# Mutating a minibinder against the phosphatase NudJ

Our target was NudJ, a phosphatase of the Nudix hydrolase family from Gammaproteobacteria. The site lay where several of its strands met a short helix and a loop, offering a mix of nonpolar and charged side chains.

Target sequence: MSYRSGQFWQPDVTVATVVERDGLLLMVEERVAGNAVFNQPAGHLEPDESIVQAAIRETLEETGWQVEPQAFIGAYQWAAPESGRHYLRMAFAAAPVAHVPERGLDEGIIAAHWLSPDAIQALSERHRSPLVWRTVRDYLDGRRHPLSILQSL

Starting minibinder, 64 residues: MEFPLAGLSPEEVAKFFRIKDDVIDNPDATDEDILAVLRKHFPDDTDEDYERLLAAAREYRAQR

The binder presented mainly its first helix. Its Pro10 and Val13 lay against the target's helix, Phe17 sat among several target side chains, and Lys20 and Asp21 formed salt bridges. On the flanks, binder Phe3 touched target Trp114, and binder Tyr60 touched target His113.

Every structure and verdict here was computed, and none was measured. Each mutant was built from the best design up to that point, the incumbent, and compared with it.

## K20V

K20V ranked far worse than the starting design. Binder Lys20, in the first helix, had lain against target Glu29 and formed a salt bridge with it. With valine, no reliable pose emerged, perhaps because a short, nonpolar side chain could not reach and pair with that carboxylate.

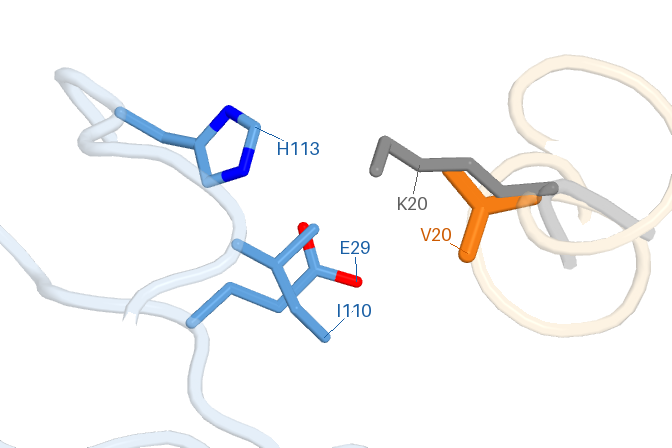
K20V laid onto the earlier design's pose near target Glu29, Ile110 and His113, with the old side chain gray, the new one orange and target residues blue. The close-ups each come from a single predicted structure, whose polar contacts are dashed; the text goes by what most predictions agree on, which may be fewer bonds.

## F17Y

F17Y was predicted to weaken binding greatly. Binder Phe17 had nestled among target Glu29, Phe38, His113 and Leu123, with a backbone hydrogen bond to Arg126. Tyrosine added only a hydroxyl, yet the binder could not be placed with confidence. The pocket may have had no room or partner for that group.

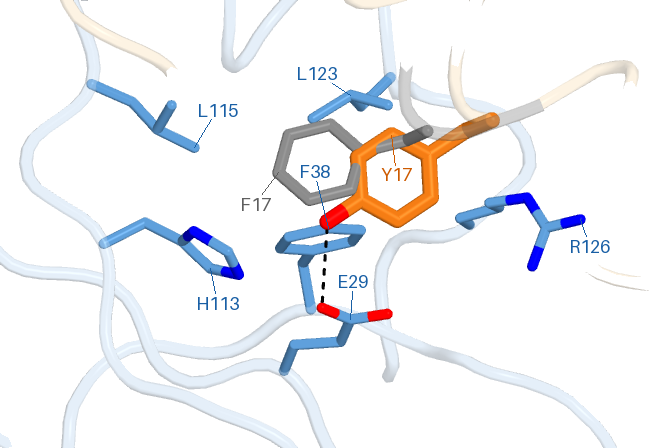
F17Y among target Glu29, Phe38, His113, Leu115, Leu123 and Arg126.

## K20Y

K20Y ranked about level with the incumbent, which stayed. The binder took a different pose, in which Tyr20 hydrogen-bonded to target Glu29 and rested against it, Ala36, Phe38 and Arg126. These contacts plausibly made up for the lost salt bridge.

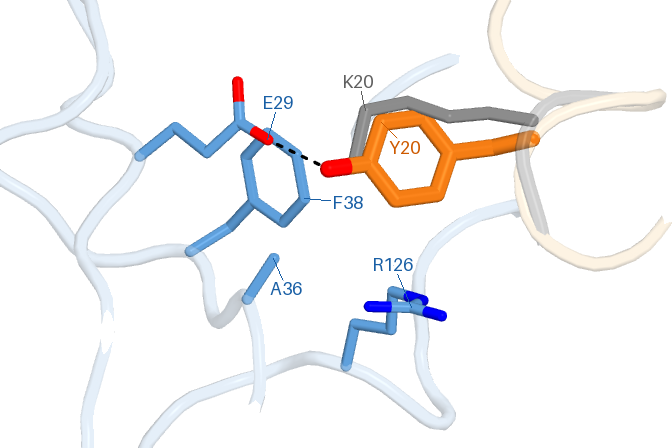
K20Y with target Glu29, Ala36, Phe38 and Arg126, the old binder laid onto the new pose.

## P10D

With P10D, the design ranked far worse. Binder Pro10, early in the first helix, had touched target Asp118 and Ala119, whereas the mutant had no dependable pose. A likely cause was repulsion between the new carboxylate and Asp118.

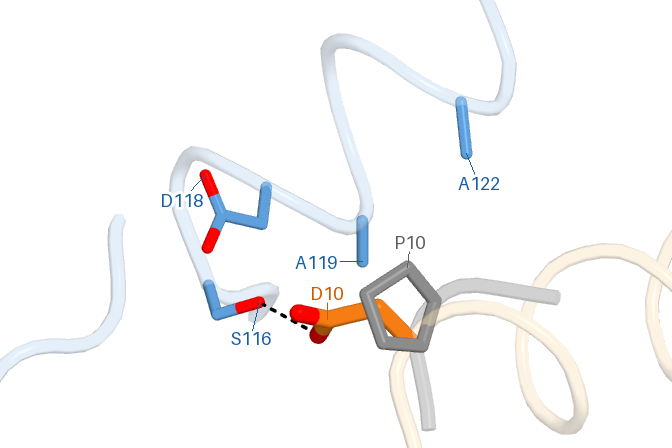
P10D beside target Ser116, Asp118, Ala119 and Ala122.

## D25Q

D25Q was predicted to weaken binding. Binder Asp25, toward the end of the first helix, had only grazed target Ile110, and glutamine made no consistent contact. So small a change in contacts did not explain the drop.

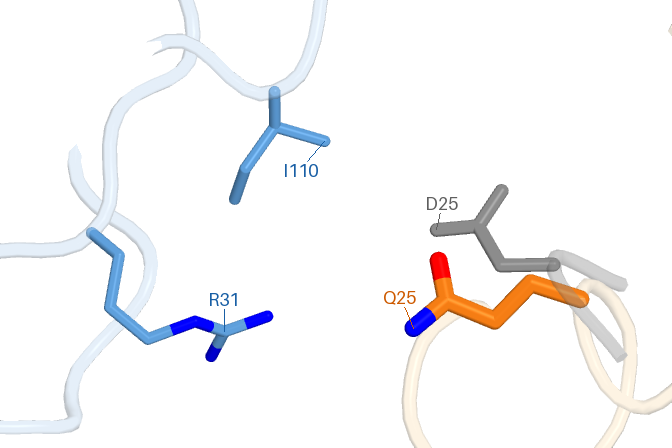
D25Q near target Arg31 and Ile110.

## K20N

K20N ranked far below the incumbent, still the starting design. Where binder Lys20 had paired with target Glu29, asparagine left the complex without a trustworthy pose. Its amide could donate hydrogen bonds, but was probably on too short a side chain to serve here.

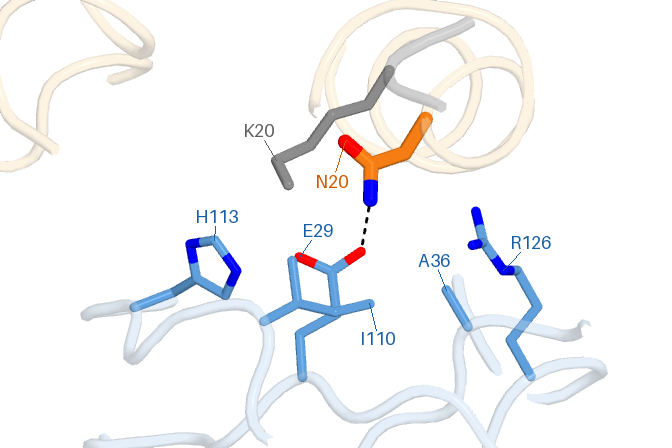
K20N with target Glu29, Ala36, Ile110, His113 and Arg126.

## D21E

D21E ranked better and became the incumbent. Binder Asp21, in the first helix, had formed a salt bridge with target Arg31 while sitting close to the like charge of target Glu29. Glutamate kept the bridge without that close approach. Its extra methylene apparently let the charge reach its partner while avoiding repulsion.

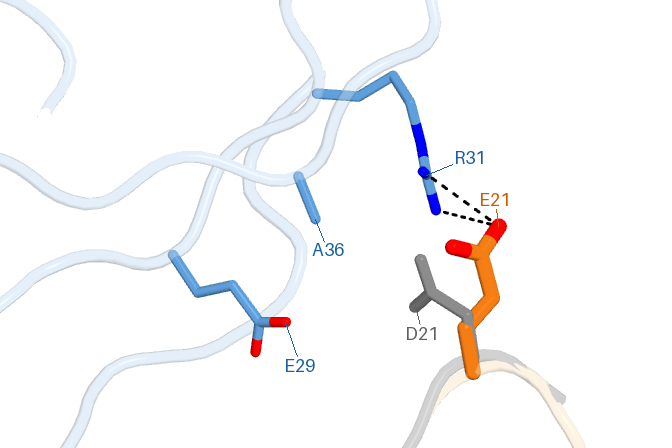
D21E with target Glu29, Arg31 and Ala36.

## A14V

Made on top of D21E, A14V was predicted to strengthen binding greatly and was carried forward. Binder Ala14 had scarcely reached Ala122 and Leu123 on the target's helix, while valine sat against both. Its two additional methyl groups probably filled a nonpolar gap between the helices. Binder Met1 also picked up a contact with target Trp65.

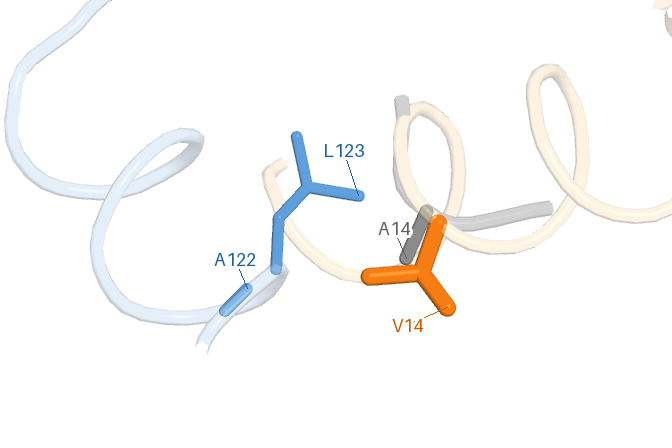
A14V facing target Ala122 and Leu123.

## F3W

F3W ranked worse. In the incumbent, Phe3 in the binder's N-terminal loop lay against target Arg21, Asp22, Leu24 and Trp114. Tryptophan kept only Trp114, and binder Met1 left target Trp65. The larger ring system seemed a poorer fit for this patch.

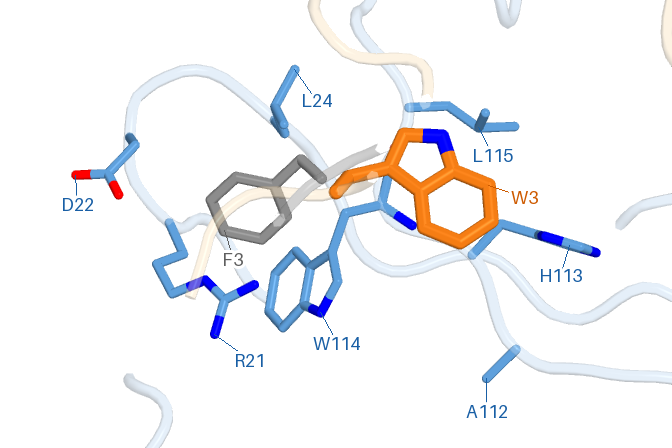
F3W with target Arg21, Asp22, Leu24, Ala112, His113, Trp114 and Leu115.

## K20F

For K20F, the prediction was much weaker binding. Binder Phe20 touched target Glu29, Ile110, Ala111 and His113, but the salt bridge was gone. Binder Glu21 now met target Ile110 and came close to Glu29's like charge, while binder Met1, Pro10 and Tyr60 lost their contacts with target Trp65, Ala119 and His113, respectively. Tyrosine had been tolerated here on the starting design, which suggested that a ring needed a polar tip to satisfy Glu29.

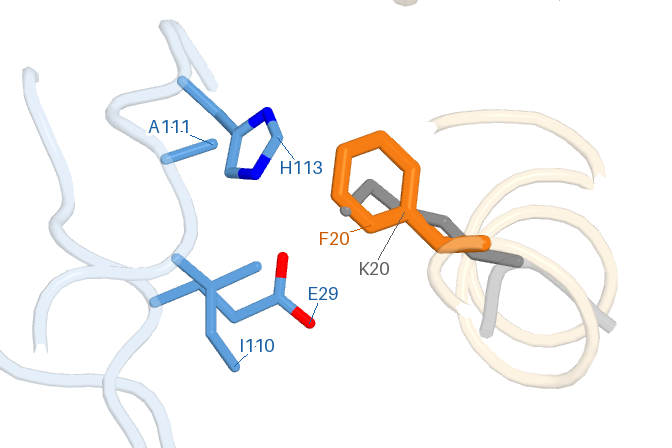
K20F against target Glu29, Ile110, Ala111 and His113.

## R18K

R18K left the ranking essentially unchanged and was not kept. At this position in the binder's first helix, arginine and lysine alike only brushed target Arg126. Binder Met1 lost its contact with target Trp65 at no evident cost, so that contact probably mattered little.

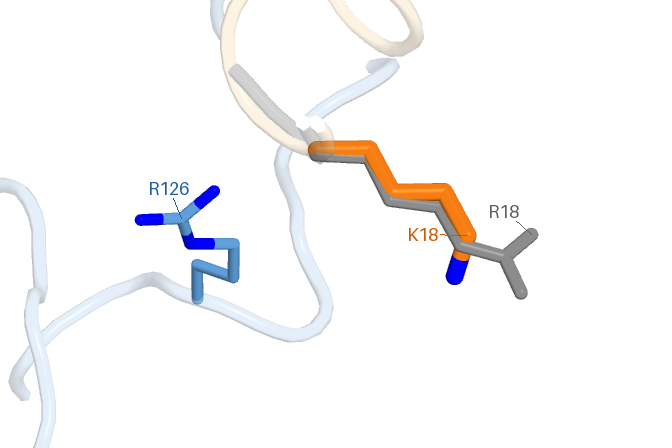
R18K near target Arg126.

## F3Y

F3Y was predicted to strengthen binding, and it joined D21E and A14V in the incumbent. Like phenylalanine, binder Tyr3 lay against target Asp22, Leu24 and Trp114, but it also hydrogen-bonded to target Arg21 and Asp22. Binder Glu2 gained a salt bridge with that same arginine, while Met1 lost target Trp65. The hydroxyl seemed to suit the polar rim of the patch, letting the ring keep its seat and add hydrogen bonds.

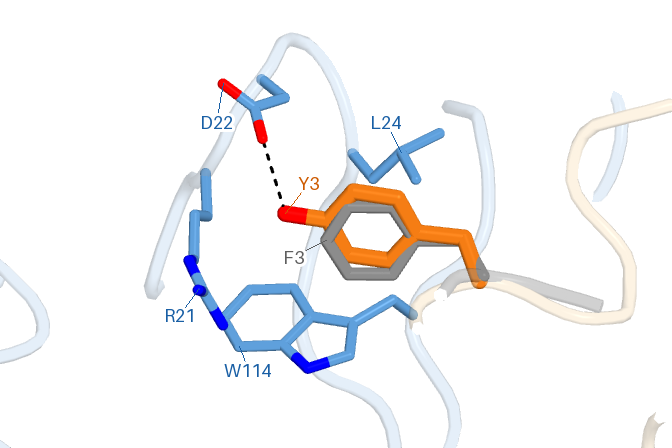
F3Y with target Arg21, Asp22, Leu24 and Trp114.

## F17V

F17V ranked far worse than the new incumbent. Binder Val17 touched target Phe38, Leu123 and Arg126, but lost phenylalanine's contacts with Glu29 and His113 and the backbone hydrogen bond to Arg126. Binder Val13 gained a contact with target Leu123, evidently too little to compensate. Valine was presumably too small to fill the pocket.

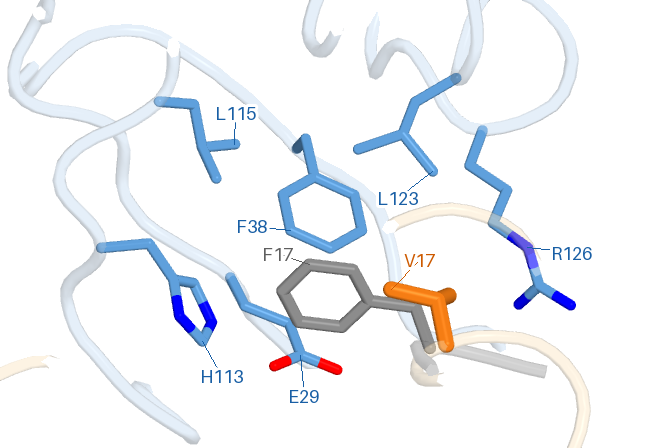
F17V among target Glu29, Phe38, His113, Leu115, Leu123 and Arg126.

## K20N

Tried on the current incumbent, K20N was again predicted to weaken binding sharply. This time there was a pose to inspect. Binder Asn20 hardly reached target Glu29, and binder Glu21 sat close to that acid. Lysine may therefore have done two jobs, pairing with Glu29 and easing the repulsion between neighbouring carboxylates.

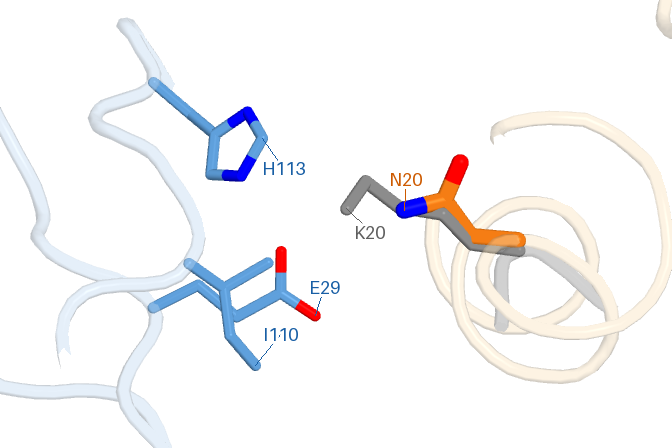
K20N with target Glu29, Ile110 and His113.

## A6R

A6R ranked about the same, so the incumbent stood. Ala6, in the binder's N-terminal loop, had just skimmed target Leu24. Arginine leaned on Leu24 and hydrogen-bonded to the backbone of target Asp22. However, binder Glu2 lost its salt bridge with target Arg21, and binder Leu5 lost its contact with target Leu115. The gains and losses appeared to cancel.

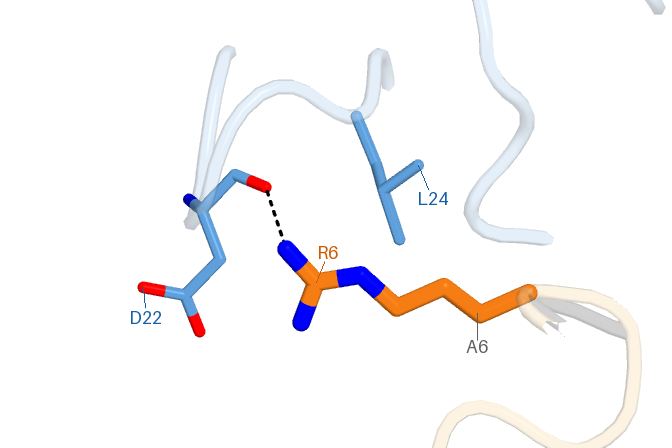
A6R beside target Asp22 and Leu24.

## P10A

P10A made no real difference to predicted binding and was set aside. Binder Ala10 touched target Asp118 just as proline had. The proline ring thus seemed dispensable, which supported charge as the explanation for the earlier result with aspartate.

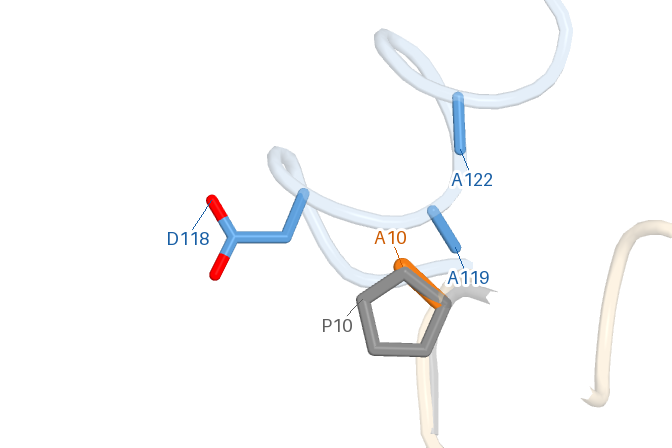
P10A beside target Asp118, Ala119 and Ala122.

## R18S

With R18S, the ranking held steady and the incumbent remained. Binder Ser18, like the arginine before it, made only glancing contact with target Arg126. Together with R18K, this suggested that neither length nor charge mattered much at this position.

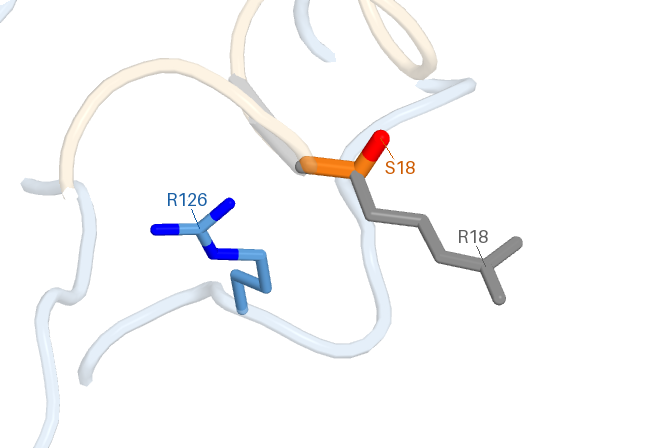
R18S near target Arg126.

## F17Y

On the current incumbent, F17Y once more ranked far worse. Binder Phe17 had kept its place among target Glu29, Phe38, His113 and Leu123, with the backbone hydrogen bond to Arg126, but tyrosine again yielded no convincing pose. The improvements elsewhere did not offset what was probably a poorly accommodated hydroxyl.

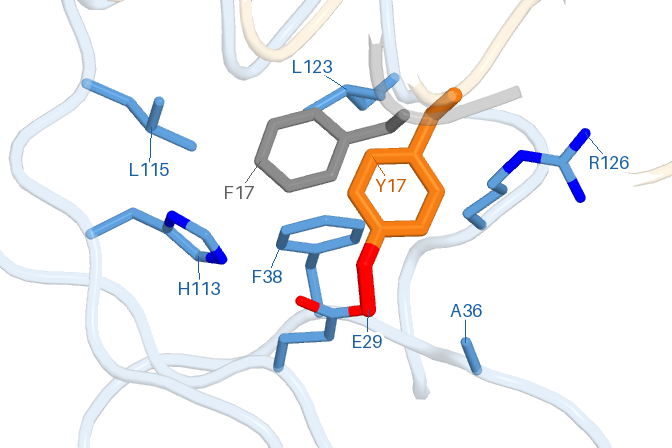
F17Y among target Glu29, Ala36, Phe38, His113, Leu115, Leu123 and Arg126.

## The resulting design

The best design overall carried D21E, A14V and F3Y. It ranked far better than the start, and its interface was predicted with confidence.

Final sequence: MEYPLAGLSPEEVVKFFRIKEDVIDNPDATDEDILAVLRKHFPDDTDEDYERLLAAAREYRAQR

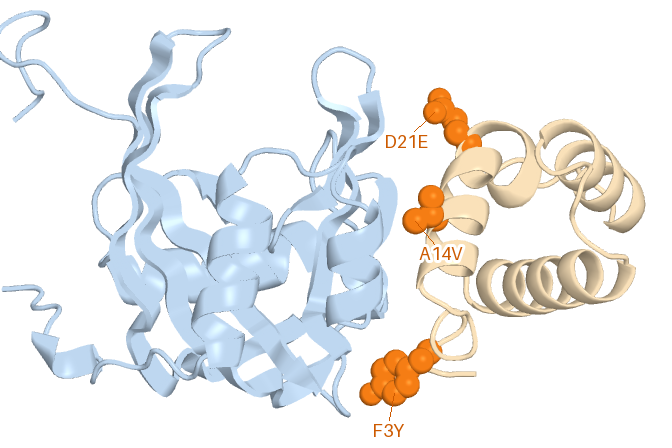
The whole final complex, with the target pale blue, the binder pale orange and the side chains of F3Y, A14V and D21E as orange spheres.

## What NudJ wanted from a binder

The predictions favored a nonpolar core along the binder's first helix. Position 17 called for phenylalanine among target Glu29, Phe38, His113 and Leu123, where both tyrosine and valine ranked far worse. Valine at position 14, against target Ala122 and Leu123, brought the largest predicted gain. Binder Val13 on target Ala119 and binder Tyr60 on target His113 flanked this core, though neither was mutated.

Beside the core, the predictions favored polar groups with enough reach. Position 20 needed a partner for target Glu29, either lysine or, in a different pose on the starting design, tyrosine. Position 21 did better with glutamate than aspartate opposite target Arg31. In the N-terminal loop, tyrosine at position 3 combined a ring against target Leu24 and Trp114 with hydrogen bonds to target Arg21 and Asp22, supported by binder Glu2 and Leu5.

The predictions also argued against short or purely nonpolar side chains at binder position 20, tryptophan at position 3, an acid at position 10 facing target Asp118 and, for unclear reasons, glutamine at position 25. Positions 6 and 18 tolerated the mutations tried, as position 10 did alanine. Overall, the modelled site rewarded close nonpolar fit and polar groups that reached a partner, while extra contacts alone did not ensure a better design.